# Side-chain swaps in a minibinder against a bacterial protein-tyrosine-phosphatase

The binder covers a loop-rich surface of a bacterial protein-tyrosine-phosphatase, where exposed aromatic rings lie near a cluster of acidic side chains. All structures and binding outcomes here come from computer prediction, and none has been measured.

Target: MVKVLFVCLGNICRSPLAEGIMMKKLQEEGLEEKVYVDSAGTGSWHLGEQPDDRTFKVARKNGITLESLARQVSLDDLEMFDYILVMDENNLANVKQLDAEGYHHPKIYLMRDFEPSANQHPVPDPFWGTDEEFEHIHEVLNMALEYFIEHLKASSKL

Starting binder: QKVTEEERERFLEIFEKKKRKMEEEGREYLTRKELREIQKFVENNEDLKEFAKEVFKENGVPPH

Folding the sequences together gives this model.
Amino acid sequence: MVKVLFVCLGNICRSPLAEGIMMKKLQEEGLEEKVYVDSAGTGSWHLGEQPDDRTFKVARKNGITLESLARQVSLDDLEMFDYILVMDENNLANVKQLDAEGYHHPKIYLMRDFEPSANQHPVPDPFWGTDEEFEHIHEVLNMALEYFIEHLKASSKL
Amino acid sequence: QKVTEEERERFLEIFEKKKRKMEEEGREYLTRKELREIQKFVENNEDLKEFAKEVFKENGVPPH
Repeated sequence: MVKVLFVCLGNICRSPLAEGIMMKKLQEEGLEEKVYVDSAGTGSWHLGEQPDDRTFKVARKNGITLESLARQVSLDDLEMFDYILVMDENNLANVKQLDAEGYHHPKIYLMRDFEPSANQHPVPDPFWGTDEEFEHIHEVLNMALEYFIEHLKASSKL
Repeated sequence: QKVTEEERERFLEIFEKKKRKMEEEGREYLTRKELREIQKFVENNEDLKEFAKEVFKENGVPPH
């Protein structure tokens, strides 16, 4: 079983949506028993909270169920998960800091690292924006996860 | 478009009121409700969003 963790800052906008999109794609392909999916945040100020109402709105519009509560990423996550997908460079730096020895750094990827373009942009933080920005990050995450699933298939991890 | 002095002052009043409440309650962060009130104030003005990010950073307050 492949274990995948999505990480953003607060675990209320980007990483819960990525988790939900991934679960939906796995179910559509009959792969849900082969991949364990979770999400977490680098920050600690939303612990135990549900996703943002705008995250729920875009998820519902796209047939995605969100059931996670916000939690903080830990060193135990770096040991447990096979893939740790972060949304931006700040997330990357913060997750790497948990692993002072660098042993788990090879497991940590930017969300868009699996796309064919060498010129990857981050998944921008939508918090300060409108519903349009949440719709945009849904499109970005949906595309990025399509490539990630193809990576999992091509690497014989499934 | 640039942030007018009036817009800057109105944002700072909102931010300072919430920061004061945060400090009085012994918190090191704004609540999600408080953050959403600020977000609604800035959501349609890109320059004001950038100003808000600078104010959070300068004050050491987590943005969310």

Each design is made from, and compared with, the best one so far, called the working design.

## His64Ala

The binder's terminal His64 touches target Leu9, Asp125 and Phe127 and hydrogen-bonds to Trp45, His46 and Asp125. Swapping it for alanine leaves predicted binding essentially unchanged, so the starting binder remains the working design. Ala64 touches only Phe127, suggesting that the histidine's bonds add little here.

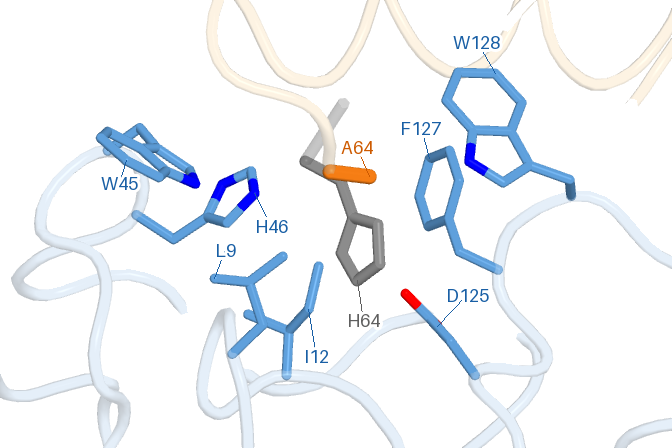
His64Ala near target Leu9, Trp45, His46, Asp125 and Phe127, with the old side chain gray, the new one orange and target residues blue. Here and below, any dashes link polar atoms that lie close in one sampled model; a bond that most other predictions lack is treated as absent in the text.

## Arg32Phe + Gln39Glu

Binder Arg32 lies against target Ile12 and His46, forms a salt bridge with Glu49 and bonds to the Gln50 and Pro51 backbone. Binder Gln39 rests on target Phe127 and Trp128 and bonds to the Gly129 backbone. The model finds this design far less likely to bind and cannot place it reliably. Losing a positive charge while adding a negative one may suit this acidic surface poorly.

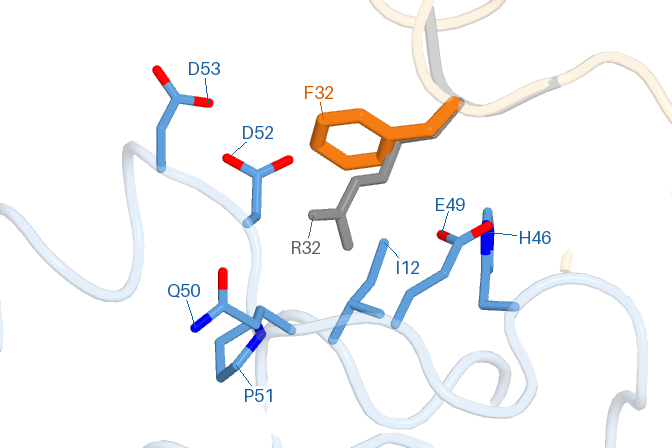
Arg32Phe, overlaid on the earlier pose, near target Ile12, His46 and Glu49.

## Phe56Met

Binder Phe56 leans on target Trp128. Methionine makes no appreciable difference to predicted binding and is not retained. It keeps that contact, so a ring seems unnecessary here. Binder Lys53 also reaches Trp128, while His64 loses its bond to target Trp45.

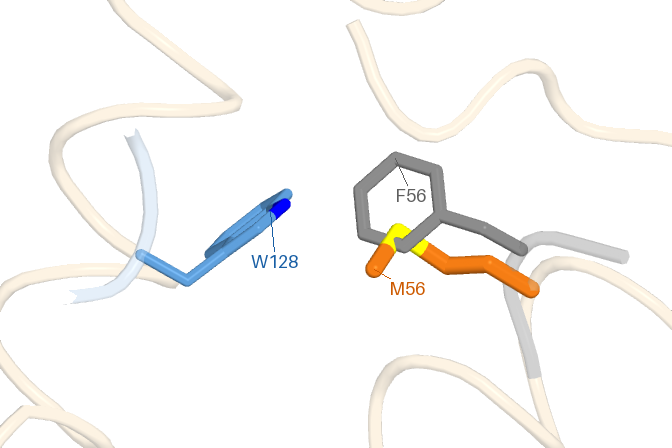
Phe56Met beside target Trp128.

## Glu43Pro + Lys49Glu

Binder Glu43 touches target Thr130, and binder Lys49 lies on Trp128 while pairing with Glu133. Together the swaps are predicted to weaken binding sharply. No dependable pose emerges. Proline may distort the second helix, and the new glutamate could repel target Glu133.

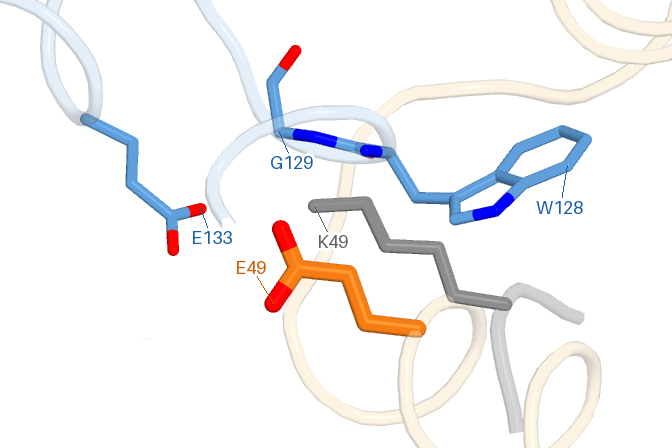
Lys49Glu near target Trp128, Gly129 and Glu133.

## Ile38Val + Gln39Asp

Binder Ile38 and Gln39 both contact target Trp128, with Gln39 also reaching Phe127 and Gly129. The result is a much poorer predicted binder, with an uncertain placement. Both side chains shorten and may no longer reach the aromatic loop.

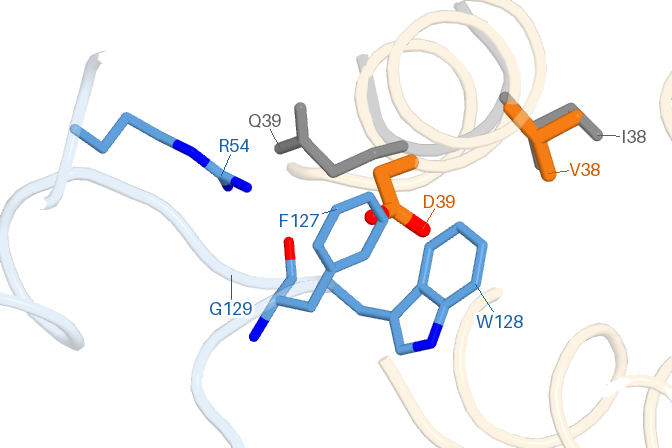
Ile38Val + Gln39Asp, overlaid on the earlier pose, near target Phe127, Trp128 and Gly129.

## Leu35Ile + His64Leu

Binder Leu35 sits against target Phe127 and Trp128, and His64 against Leu9, Asp125 and Phe127. These swaps are expected to hurt badly, and the pose is unresolved. Since alanine is tolerated at 64, isoleucine's branching or leucine's shape is a likelier cause than the missing histidine.

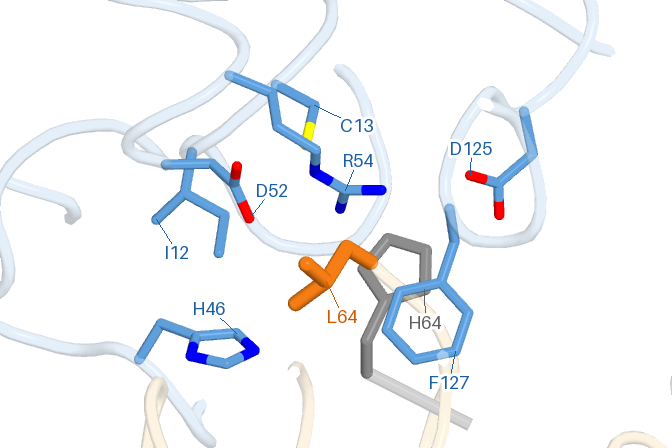
His64Leu near target Ile12, His46, Asp125 and Phe127.

## Arg32Asn + Gln39Glu

The swaps replace binder Arg32, partner of target Glu49, and Gln39, which bonds to target Gly129. Predicted binding falls steeply, and no reliable complex forms. Gln39Glu recurs from the Arg32Phe design, making it a suspect, though it is never tested alone.

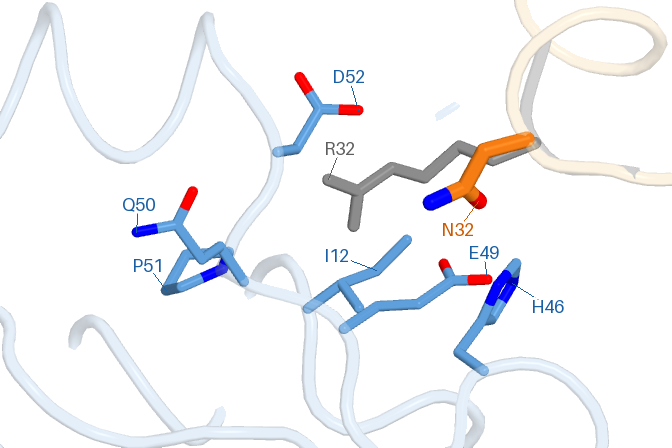
Arg32Asn, overlaid on the earlier pose, near target Ile12, His46 and Glu49.

## Arg36Glu + Glu43Ala

Binder Arg36 forms salt bridges with target Asp52 and Asp53 and touches Phe127 and the like-charged Arg54. Binder Glu43 meets target Thr130. By the model, this design is less likely to bind. Its pose is uncertain, but a glutamate facing the aspartates would plausibly be repelled.

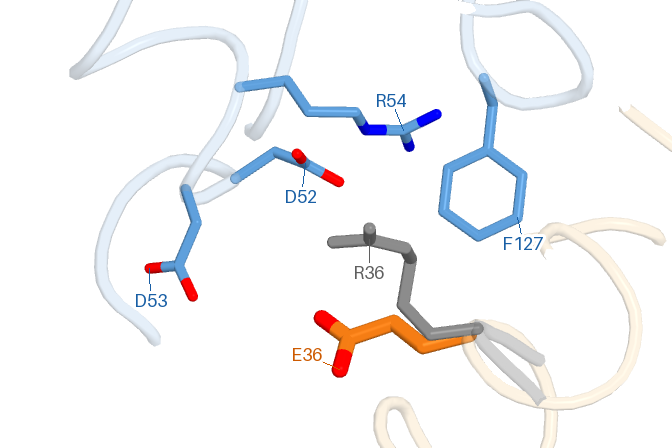
Arg36Glu near target Asp52, Asp53, Arg54 and Phe127.

## Arg36His + Lys49Gly

Binder Arg36 pairs with target Asp52 and Asp53, and binder Lys49 with Glu133 beside Trp128. The combination is expected to hurt binding and gives no settled pose. Short, mostly neutral histidine probably cannot replace arginine's salt bridges, and glycine may loosen the third helix.

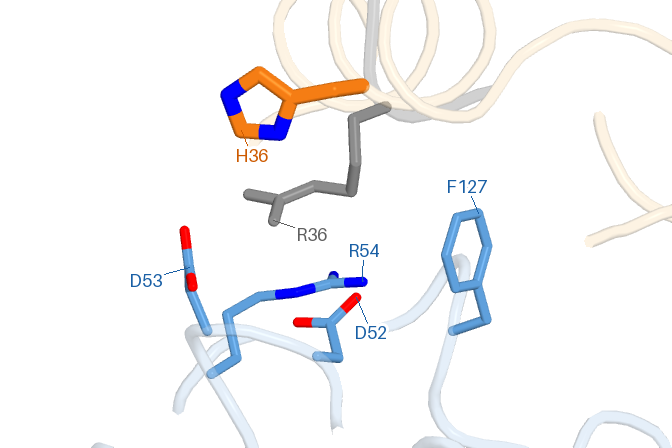
Arg36His near target Asp52, Asp53, Arg54 and Phe127.

## Arg36Tyr + Gln39Glu

Binder Arg36 and Gln39 both touch target Phe127, anchored respectively by the aspartates and Gly129. A large loss of binding is predicted, again without a trustworthy pose. Tyrosine cannot form the salt bridges, though Gln39Glu could also be responsible.

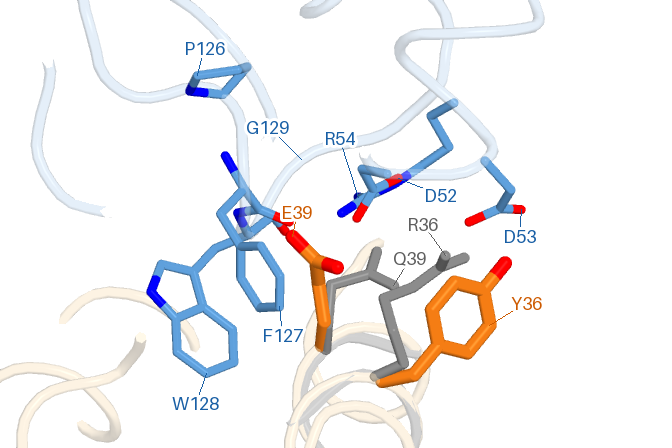
Arg36Tyr + Gln39Glu, overlaid on the earlier pose, near target Asp52, Asp53, Phe127 and Gly129.

## Arg32Leu

Binder Arg32 combines packing on target Ile12 and His46 with polar links to Glu49, Gln50 and Pro51. Leucine is predicted to strengthen binding, and this becomes the working design. Leu32 gives up the polar links but still touches Ile12, His46 and Glu49 and adds Phe127, while binder Val42 reaches Trp128. Compact nonpolar packing appears to outweigh the salt bridge here.

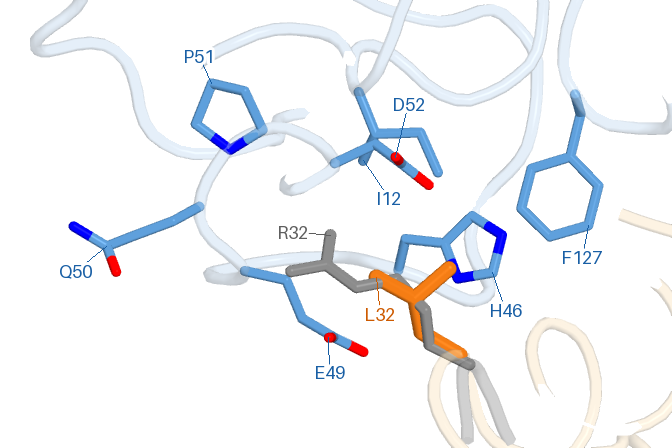
Arg32Leu among target Ile12, His46, Glu49 and Phe127.

## Phe56Leu + Pro63Ser

In the working design, binder Phe56 contacts target Trp128, and the Pro63 backbone bonds to it. The pair yields a better predicted binder and is carried forward. Leu56 keeps the contact, whereas Ser63 only grazes target Leu9 and Trp128. Binder Lys49, Lys53 and His64 gain contacts with Trp128 as Leu35 loses one. This repacking may explain the gain, which cannot be assigned to either swap.

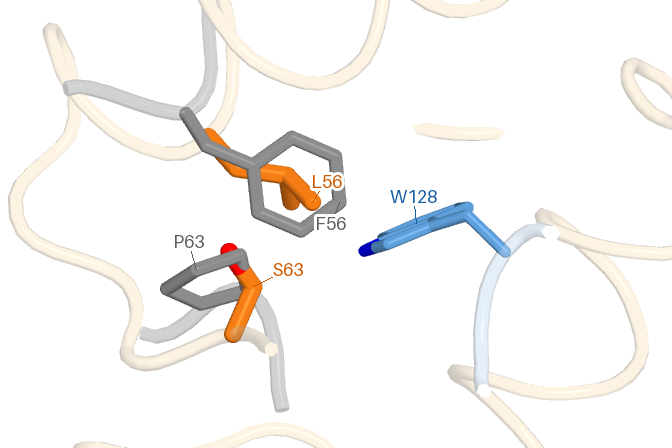
Pro63Ser + Phe56Leu beside target Trp128.

## Lys49Gln + His64Ala

Binder Lys49 now rests on target Trp128 and bonds to its backbone. Binder His64 touches target Ile12 and Phe127 and bonds to His46, Asp125 and Trp128. The model rates this design far more likely to bind, and it becomes the working design.

Gln49 preserves the lysine's contacts. Ala64 touches Phe127 and forms a backbone-to-backbone hydrogen bond with target Gly10. Binder Ser63 gains a bond to Trp128, which Val42 leaves. A smaller terminal residue may let the tail seat more closely, but His64Ala alone was neutral earlier, so Gln49 or the intervening swaps probably matter too.

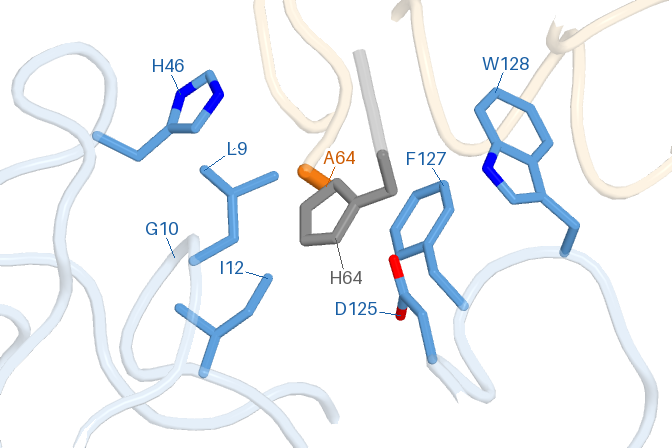
His64Ala near target Gly10, Asp125, Phe127 and Trp128.

## Gln39Leu + Ser63Trp

Binder Gln39 spans target Phe127, Trp128 and Gly129, and Ser63 bonds to Trp128. Binding is predicted to weaken greatly. The binder adopts a different pose, with Leu39 on target Trp45 and Trp63 against Trp45, Phe127 and Trp128, its backbone bonded to Trp45, His46 and Asp125. The added bulk or the lost Gly129 bond may displace the original arrangement.

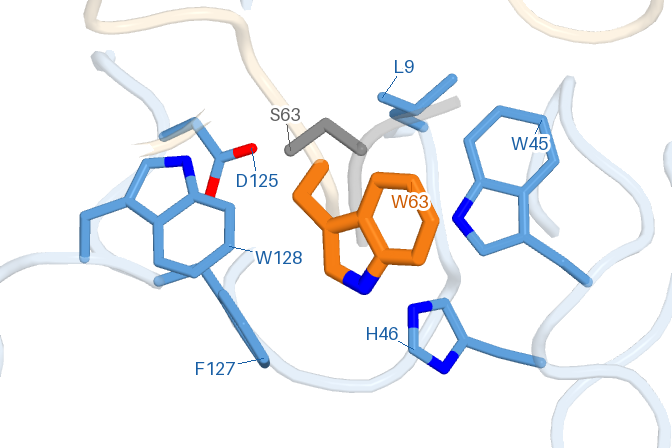
Ser63Trp among target Trp45, His46, Asp125, Phe127 and Trp128.

## Ala64Ser

Binder Ala64 bonds to the target Gly10 backbone and touches Phe127. Serine makes a poorer predicted binder and is dropped. It keeps Phe127 and bonds to Asp125, but the Gly10 bond disappears and binder Ser63 now bonds to Trp128 through its backbone instead. The hydroxyl may pull the tail out of position, a cost that added packing by binder Leu32 and Val42 does not offset.

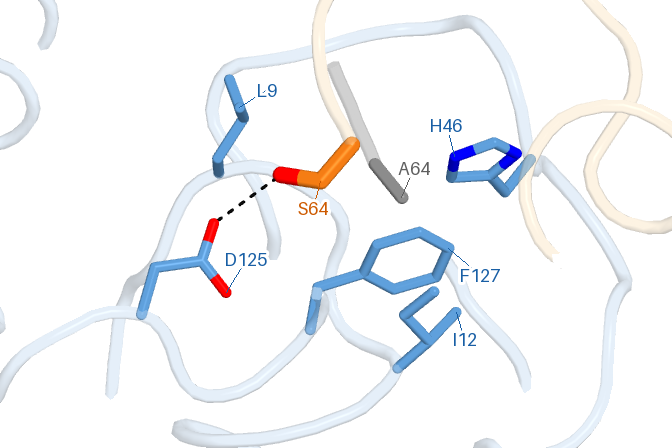
Ala64Ser near target Leu9, Asp125 and Phe127.

## Ile14Ala + Glu43Ala

Binder Ile14 has no persistent target contact, while Glu43 touches target Thr130. The swaps are expected to hurt and are not kept. Ala43 only brushes Trp128, Gly129 and Thr130, and Ala14 stays clear of the target. Either reduced Thr130 packing or a less stable binder fold could be responsible.

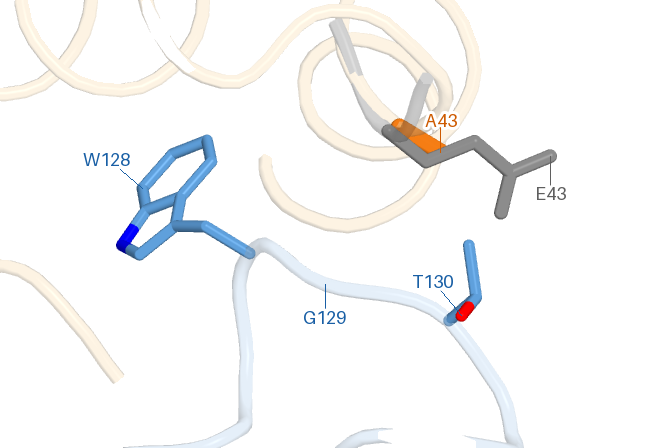
Glu43Ala near target Trp128, Gly129 and Thr130.

## What the predictions favor

The best design carries Arg32Leu + Lys49Gln + Phe56Leu + Pro63Ser + His64Ala. It has a confidently modelled interface and is a far better predicted binder than the start.

Final binder: QKVTEEERERFLEIFEKKKRKMEEEGREYLTLKELREIQKFVENNEDLQEFAKEVLKENGVPSA

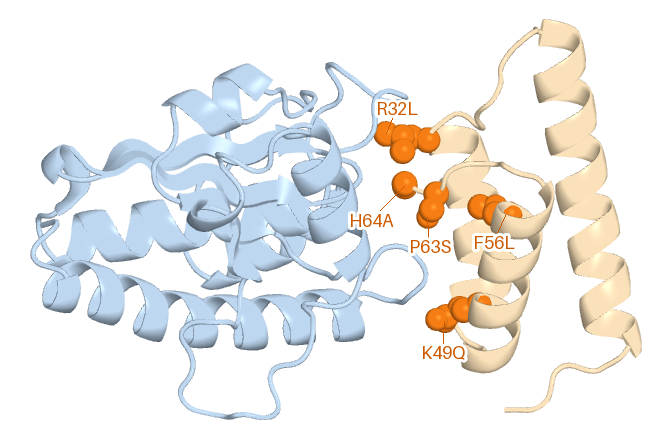
The final complex, with the target pale blue, the binder pale orange and side chains that differ from the start as orange spheres.

The predictions favor enclosing target Trp128 with nonpolar binder residues Leu35, Ile38 and Leu56, together with Gln39, Gln49 and Lys53. The glutamines also bond to that loop's backbone. Binder position 36 appears to need arginine facing target Asp52 and Asp53, whereas position 32 prefers leucine against Ile12 and His46. Binder Tyr29 and Pro62 cover target Trp45, Glu43 meets Thr130, and a small Ser63 and Ala64 tail bonds to Trp128 and Gly10.

Swaps to avoid are acids at binder positions 36, 39 and 49, other replacements of Arg36 or Gln39, proline or alanine at 43, tryptophan at 63, and leucine or serine at 64. Of these, only Ala64Ser is tested alone, so the other cautions are inferred from paired swaps.